Student: A loop tyrosine, just along the chain from a pair of acidic residues, stands out in this site on the C-terminal domain of human SGF29 (SAGA-associated factor 29). The binder is an antibody Fv.

The target is: GDYVARPGDKVAARVKAVDGDEQWILAEVVSYSHATNKYEVDDIDEEGKERHTLSRRRVIPLPQWKANPETDPEALFQKEQLVLALYPQTTCFYRALIHAPPQRPQDDYSVLFEDTSYADGYSPPLNVAQRYVVACKEPKKK

The starting design is: VH: QVQLQESGPGLVKPSQTLSLTCSFSGFSLSTSGVGVGWIRQPSGKGLEWLAHIDSLNRKHYNPSLKSRLTISKDTSKNQVSLKITSVTAADTAVYFCAHIRVLFSKLDYWGQGTLVTVSS VL: DIQMTQSTSSLSASVGDRVTITCRASQSINRFLNWYQQKPGKAVKLLIYYTSSLQSGVPSRFSGSGSGTDYTLTISSLQQEDFATYFCQQGWTQTFTFGQGTKLEIK

The predicted pose of the binder on its target:
């Protein structure tokens, strides 16, 4: 709710591309200023390596532990819920629908990424670890 | 309608730098999840990916050629450029640029290609 | 570095035949495998992505399958326009690699 990610924590960070749209990337917290309510984060991509100063709303802390479906079902995203998920083998988060939540704490989510290049607007199901799936804060209209 | 067109020098002398430009329309490199890449094909041979760049200016290079390659973009002009230094006859090929969807790393639209010959 | 091998460099077939082209990766690529078609004088065309998903506008006679390191492209009933060279490409890593190609020729 009101917690602040600490230095070293992994986050999804919304950055502005040069001349372009904003994009959510995997980043690591460097610091947080209580005076300005802004984070400094480092882009994790080896080729990117940029430091960004971002308002709190542009930063979503990643889960630090795995939810247990049996004891903490309310901590899991449910089928058809819109999320941001890290695309496998990249450092970028994209909009996706939950296809299936994990059945055990060690299981991944199965997600359907939004992409208009597919016949129904969604990718085939892909597995994404719980720590790389976060709530989508973006407007839902297309 | 996505379209890409390569332009290059046609003929380059050994040891010089080869400069290529990809001009495109029907998409913007400012768009999330989009990239542009370069692929080459020597006569009668297979395809070799060289490099690509995305909307966040993230760059990826073929490891065997990385020391000789530089990719860059000009988003406002809808152009991506590739430079290859210290060329030899082995760099003679048709050079393609292609639109890339980061999702699944698919090269879904290609230019027609431009022939570059390295000859003294 | 992930090497992609297409063991057959050339394949002869007739219109109407069922044709299968294979592709092997040097390590598991988790179904991140795309297929391309190249004809002389034409732009390269994406056919199949993520092993089995058909790119928009590609005829349904093209299909793909596979897992782990072994993948196939199948043309169920070969047409005149299908004589071309076919390449597989892994997209598991950001350092893409292609197979060396399989040329499909008219018998």
């Amino acid at each position: 709710g009101d917690y602040v990610a600490r230095p070293g924590d992994k986050v999804a960070a919304r950055v502005k591309a040069v001349d372009g749209d904003e994009q959510w990337i995997l980043a690591e917290v460097v610091s947080y200023s209580h005076a300005t309510n802004k984070y400094e984060v480092d882009d994790i991509d080896e080729e990117g390596k940029e430091r960004h100063t971002l308002s709190r709303r542009r930063v979503i802390p990643l889960p630090q532990w795995k939810a247990n479906p049996e004891t903490d079902p309310e901590a899991l995203f449910q089928k058809e819920q819109l999320v941001l998920a890290l695309y496998p083998q990249t450092t970028c988060f994209y909009r996706a629908l939950i296809h299936a939540p994990p059945q055990r704490p060690q299981d991944d989510y199965s997600v359907l990424f939004e992409d208009t290049s597919y016949a129904d607007g969604y990718s085939p199901p892909l597995n994404v670890a719980q720590r790389y799936v976060v709530a989508c804060k973006e407007p839902k209209k297309k | 309608q996505v379209q890409l067109q390569e332009s290059g020098p046609g003929l380059v002398k050994p040891s010089q730098t080869l400069s290529l430009t990809c001009s495109f329309s029907g998409f913007s490199l400012s768009t999330s999840g989009v990239g542009v890449g370069w692929i080459r094909q020597p006569s009668g041979k297979g395809l070799e990916w060289l490099a690509h760049i995305d909307s966040l200016n993230r760059k990826h290079y073929n490891p065997s050629l990385k020391s000789r390659l530089t990719i860059s973009k000009d988003t406002s002009k809808n152009q991506v450029s590739l430079k290859i230094t210290s060329v030899t006859a082995a760099d003679t090929a048709v050079y393609f640029c292609a639109h890339i969807r980061v999702l699944f790393s698919k090269l879904d639209y290609w230019g027609q290609g431009t022939l570059v010959t390295v000859s003294s | 570095d992930i090497q992609m091998t297409q063991s057959t460099s050339s394949l002869s077939a007739s219109v109407g035949d069922r044709v299968t082209i294979t592709c092997r990766a040097s390590q598991s690529i988790n179904r991140f495998l795309n297929w391309y078609q190249q004809k002389p004088g034409k732009a390269v065309k994406l056919l199949i992505y993520y092993t089995s998903s058909l790119q928009s506008g590609v005829p349904s006679r093209f299909s793909g399958s596979g897992s782990g390191t072994d993948y196939t492209l199948t043309i169920s009933s070969l047409q005149q326009e299908d004589f071309a060279t076919y390449f597989c490409q892994q997209g598991w890593t950001q350092t893409f690699t292609f197979g060396q190609g399989t040329k499909l020729e008219i018998k």

Tutor: That tyrosine is Y118. Target residues carry no prefix, while H: and L: mark the binder's heavy and light chains, each numbered sequentially. Every structure and binding effect here comes from computation, not measurement. Each variant is made from the best design so far, the template.

Student: What does L:W92Y do in CDR-L3?

Tutor: The starting design cannot be placed reliably on the target, so the tryptophan's contacts are unknown. Predicted binding stays about the same. The placement is still uncertain with tyrosine, and the template stands.

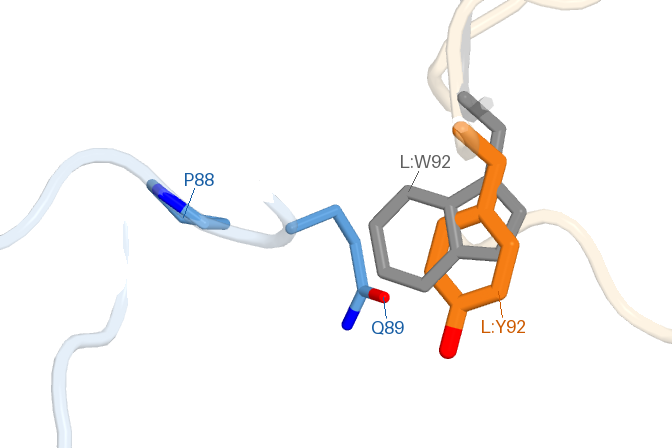
L:W92Y is shown near P88 and Q89, with the old side chain gray, the new one orange and target residues blue. Dashes in these pictures mark polar contacts in a single prediction; the text goes by what most predictions agree on, which may be fewer bonds.

Student: And H:V102E, in CDR-H3?

Tutor: The valine likewise has no contacts we can trust. This variant is predicted to bind worse and is dropped. It has no dependable pose either, though an added carboxylate may be unwelcome at a site rich in aspartate and glutamate.

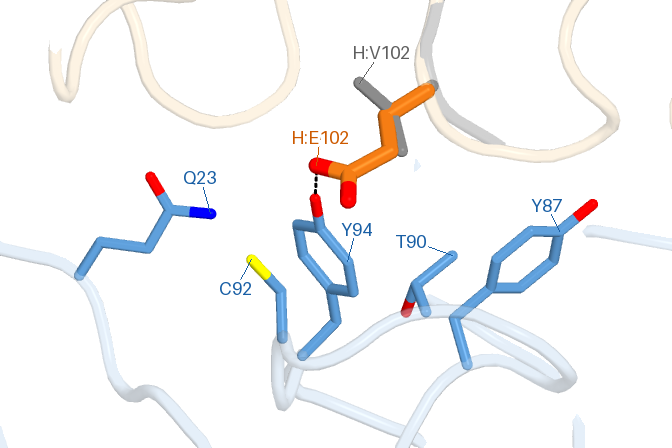
H:V102E is shown with Q23, Y87, T90, C92 and Y94.

Student: What about L:W92F?

Tutor: The tryptophan's partners are still unknown, and the result is a predicted loss. Phenylalanine lacks the polar group that tryptophan and tyrosine both offer, but without a credible complex that explanation is a guess.

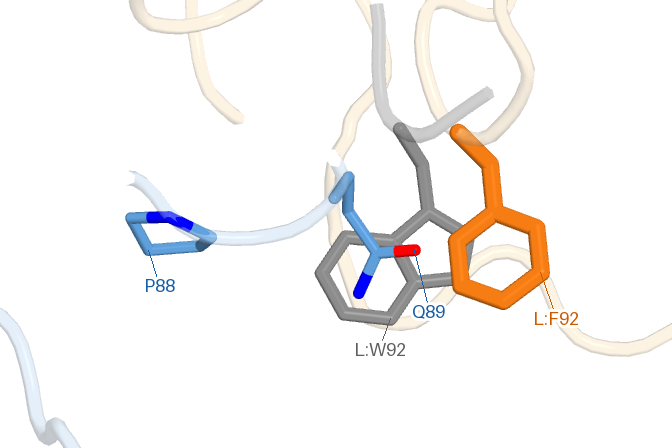
L:W92F appears beside P88 and Q89.

Student: How does H:H60R fare in CDR-H2?

Tutor: No contacts can be assigned to the histidine. The replacement brings a large predicted gain and becomes the template. The binder now has a defined pose, in which H:R60 forms a salt bridge with D45. Arginine is longer than histidine and reliably positive, so it probably reaches this acidic loop and anchors the heavy chain.

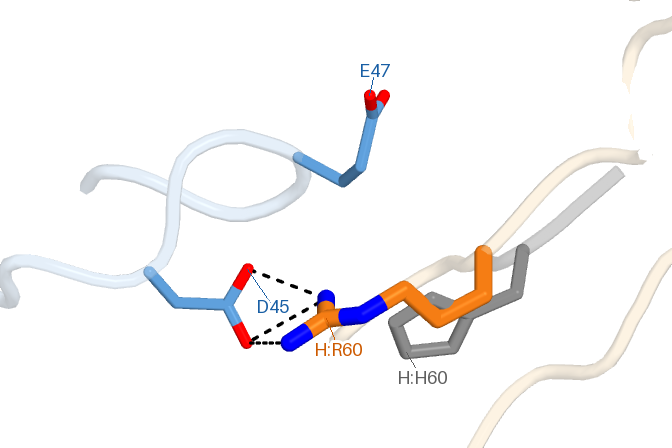
H:H60R is shown with D45 and E47.

Student: What does L:W92Y do on this template?

Tutor: Here the tryptophan rests against Q89. Predicted binding is again essentially unchanged, so tryptophan stays. Tyrosine also lies against Q89, and L:Q94 gains a hydrogen bond to that residue's backbone. Either ring seems to supply enough surface.

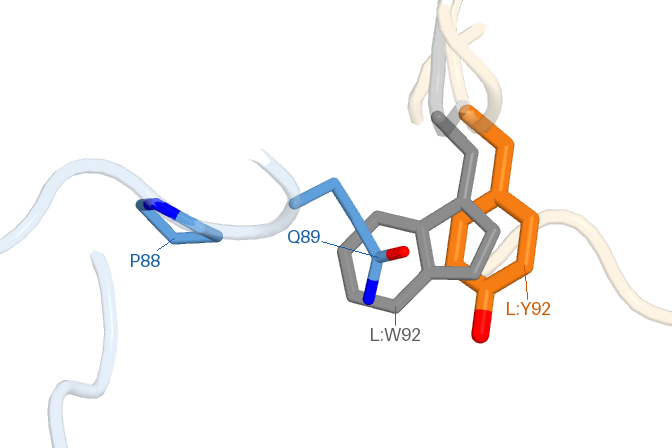
L:W92Y is drawn next to P88 and Q89.

Student: And H:Y61K, in CDR-H2?

Tutor: The tyrosine makes no lasting contact with the target. The variant is predicted to bind about as well and is not kept. Lysine finds no steady partner either, which suggests that a positive charge needs the right placement. Elsewhere, H:S32 and H:S55 engage Q23 and H:V102 meets Y87, while H:T75 stops packing against D19.

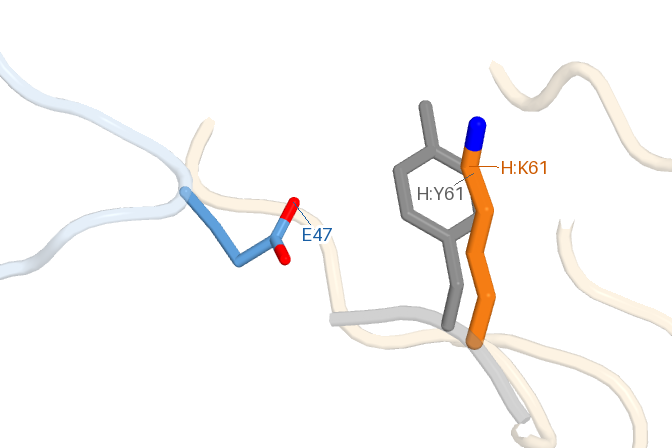
H:Y61K is shown with E47.

Student: What happens with H:T31K, in CDR-H1?

Tutor: The threonine only grazes D21. There is no appreciable change in predicted binding, and the template stays. Lysine also just brushes D21, forming no salt bridge despite the opposite charges.

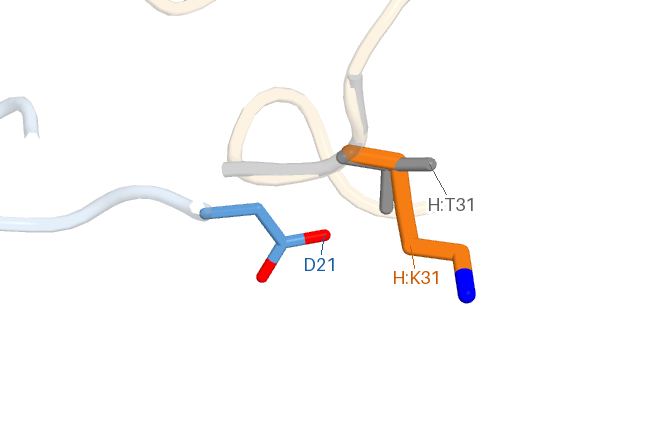
H:T31K appears near D21.

Student: What about the pair H:D54N/L:G91S?

Tutor: Neither the CDR-H2 aspartate nor the CDR-L3 glycine holds a contact with the target. The prediction is neutral, and neither replacement is carried forward. The new residues make no steady contact either, which may be why the pair matters so little.

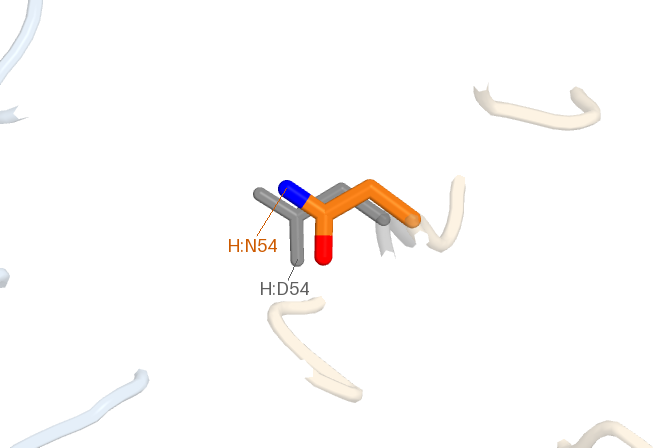
H:D54N is shown with no target residue close enough to draw.

Student: And H:R60G?

Tutor: The arginine pairs with D45. Glycine is predicted to impair binding severely, so arginine stays. The binder no longer settles into a reliable pose. Since neither histidine nor glycine supports one, the long positive side chain is probably an anchor.

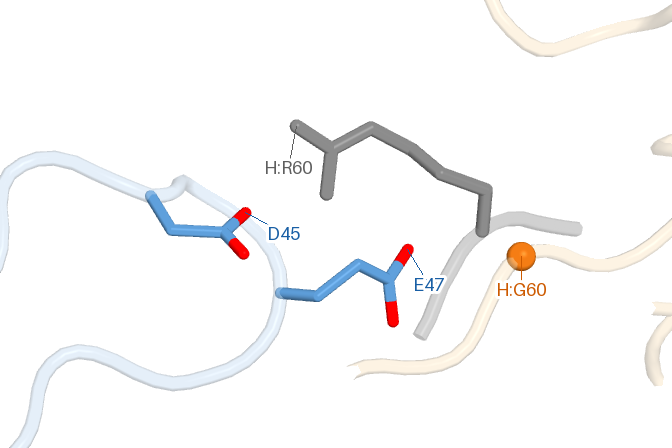
H:R60G is drawn with D45 and E47.

Student: What does H:R101Y do in CDR-H3?

Tutor: This arginine makes a salt bridge with D115. The variant is predicted to bind better and becomes the template. Tyrosine hardly contacts D115, but L:S53 now sits against Y118 and hydrogen-bonds to it. Perhaps giving up the bridge lets the light chain settle against Y118, since the tyrosine's own contacts do not explain the gain.

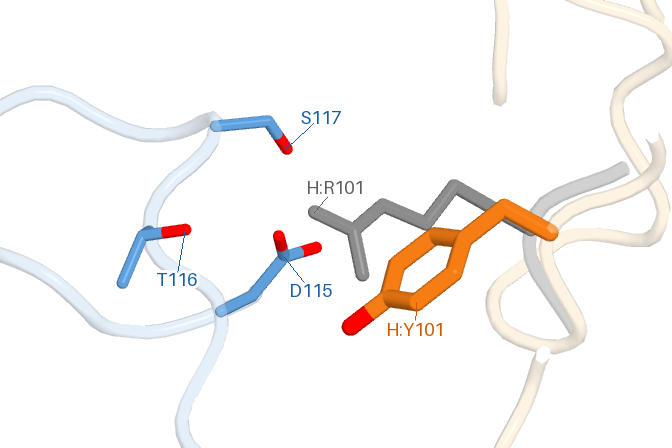
H:R101Y is shown with D115, T116 and S117.

Student: And next door, H:V102R?

Tutor: The valine leans on Y94. Predicted binding holds level, and valine is retained. Arginine keeps the Y94 contact and hydrogen-bonds to the E114 backbone, while H:Y101 gains a hydrogen bond to D115. However, H:L103 trades packing against D115 for Y118, and H:R60 and H:T75 lose their packing against E47 and D19, respectively. These shifts may cancel out.

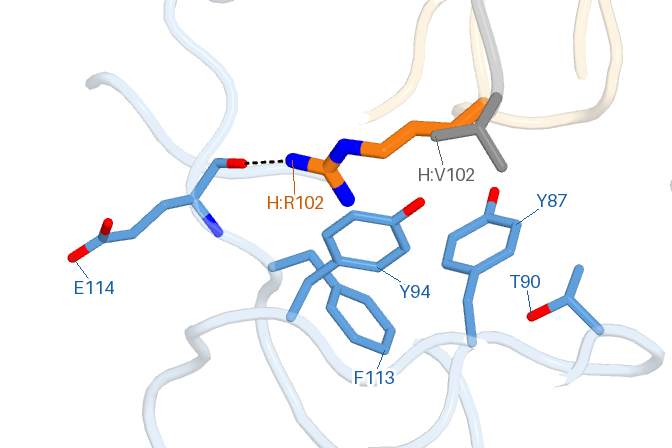
H:V102R appears among Y87, T90, Y94, F113 and E114.

Student: How about H:L103A/H:F104Y, in the same loop?

Tutor: The leucine contacts Y87 and D115. The phenylalanine nestles against Y118, S123 and L126, and its backbone hydrogen-bonds to Y87. Together the replacements cause a large predicted loss and are discarded. No trustworthy pose remains. Alanine removes nonpolar surface, and tyrosine's hydroxyl may fit poorly in a snug space, but the pair does not tell us which matters more.

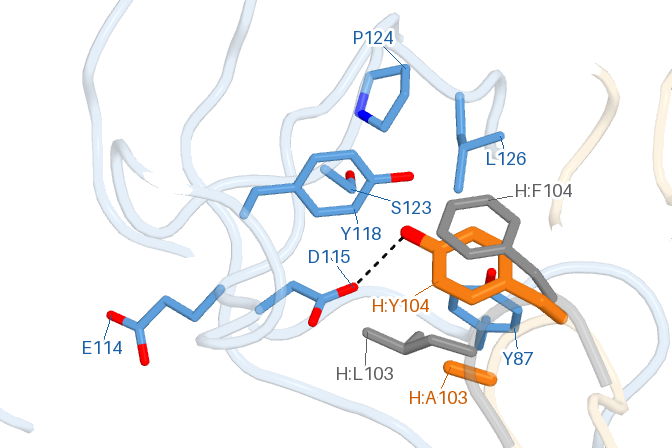
H:L103A/H:F104Y is shown with Y87, D115, Y118, S123, P124 and L126.

Student: What comes of H:T31H/L:Y49I?

Tutor: H:T31 grazes D21, while L:Y49, in the framework, hydrogen-bonds to S117 and lies against Y118. The pair is predicted to improve binding slightly and becomes the template. Histidine still only skims D21, and isoleucine keeps the Y118 contact without the hydrogen bond. H:K106 gains a salt bridge with D115, while H:R58 loses contact with I25 and L:W92 with P88. The new bridge may tip the balance, but neither replacement can be credited alone.

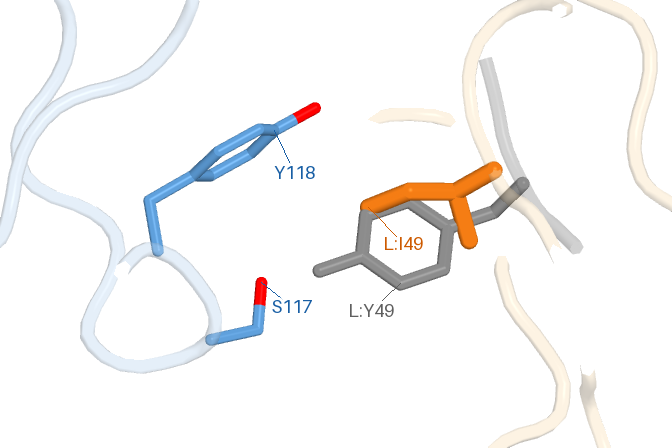
L:Y49I is drawn beside S117 and Y118.

Student: And L:Y50I, in CDR-L2?

Tutor: This tyrosine lies across P124 and L126. The variant is predicted to bind far worse, so tyrosine stays. Isoleucine scarcely reaches Y118, P124 or L126, and a new hydrogen bond from L:Q94 to the Q89 backbone does not compensate. A broad ring probably covers this nonpolar patch in a way that a shorter, branched side chain cannot.

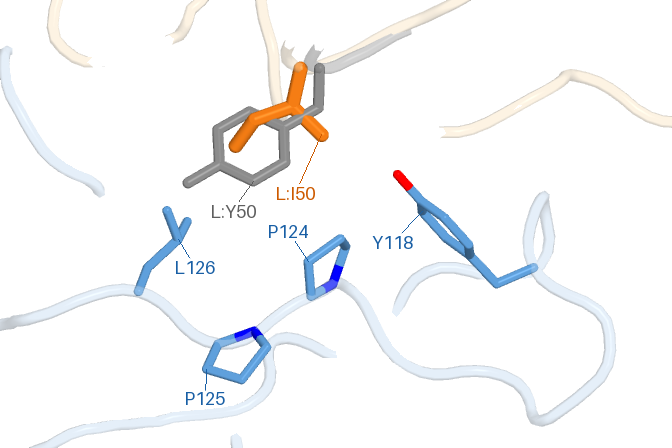
L:Y50I is shown with Y118, P124, P125 and L126.

Student: What does H:L56R do in CDR-H2?

Tutor: The leucine rests on Q23. The outcome is a predicted loss, and the template is unchanged. Arginine contacts Q23 and I25 and forms a salt bridge with D43, but H:R58 loses its own bridge to D43. H:S55 also loses its hydrogen bond to Q23, while H:S32 switches from packing against Q23 to hydrogen bonding, and H:V102 meets Y87. The new arginine seems to compete for an acid that already has a partner.

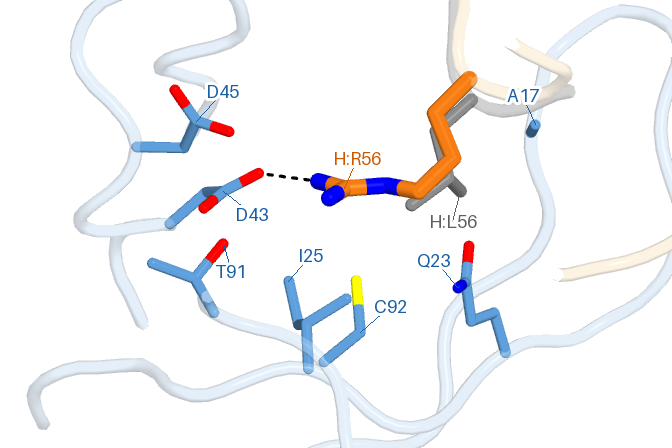
H:L56R appears with Q23, I25, D43, D45 and T91.

Student: Which design comes out best overall?

Tutor: The one carrying H:T31H/H:H60R/H:R101Y/L:Y49I. It is predicted to bind far better than the start, with moderate confidence in the modelled interface.

Its sequence is: VH: QVQLQESGPGLVKPSQTLSLTCSFSGFSLSHSGVGVGWIRQPSGKGLEWLAHIDSLNRKRYNPSLKSRLTISKDTSKNQVSLKITSVTAADTAVYFCAHIYVLFSKLDYWGQGTLVTVSS VL: DIQMTQSTSSLSASVGDRVTITCRASQSINRFLNWYQQKPGKAVKLLIIYTSSLQSGVPSRFSGSGSGTDYTLTISSLQQEDFATYFCQQGWTQTFTFGQGTKLEIK

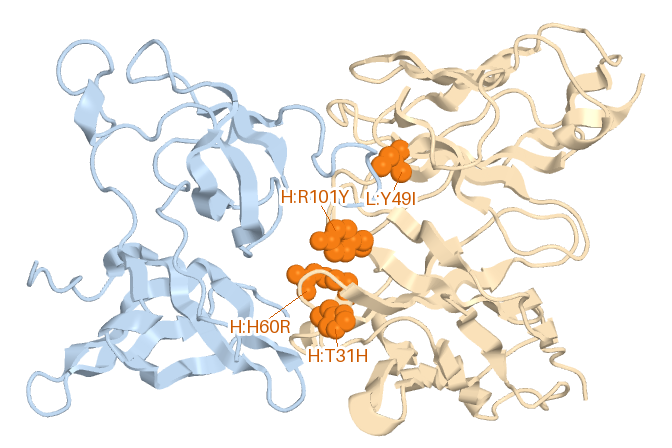
The whole final complex is shown with the target pale blue, the binder pale orange and the side chains that differ from the start as orange spheres.

Student: So what does this target want from a binder?

Tutor: The predictions favor well-placed positive side chains facing its acids. The clearest case is arginine at H:60, paired with D45. In the final model, H:R58 also bridges D43 and D45, H:K66 pairs with E47, H:K73 with D19 and H:K106 with D115, though no variant replaces those four.

They also favor nonpolar and aromatic cover for the surface around Y87, Y118, P124 and L126. H:L103 and H:F104 supply it together with the ring of L:Y50, and L:F32, L:I49 and L:S53 add contacts nearby. At H:101, tyrosine is preferred to arginine. H:102 accepts valine or arginine, and L:92 tryptophan or tyrosine.

The predictions argue against shortening H:R60, swapping the L:Y50 ring for isoleucine, or combining alanine at H:103 with tyrosine at H:104. Glutamate at H:102 and phenylalanine at L:92 are also disfavored, at least in the starting design. Extra positive charge is not expected to help where it finds no partner, as at H:31 and H:61, and it can hurt where it takes a neighbor's partner, as it appears to at H:56.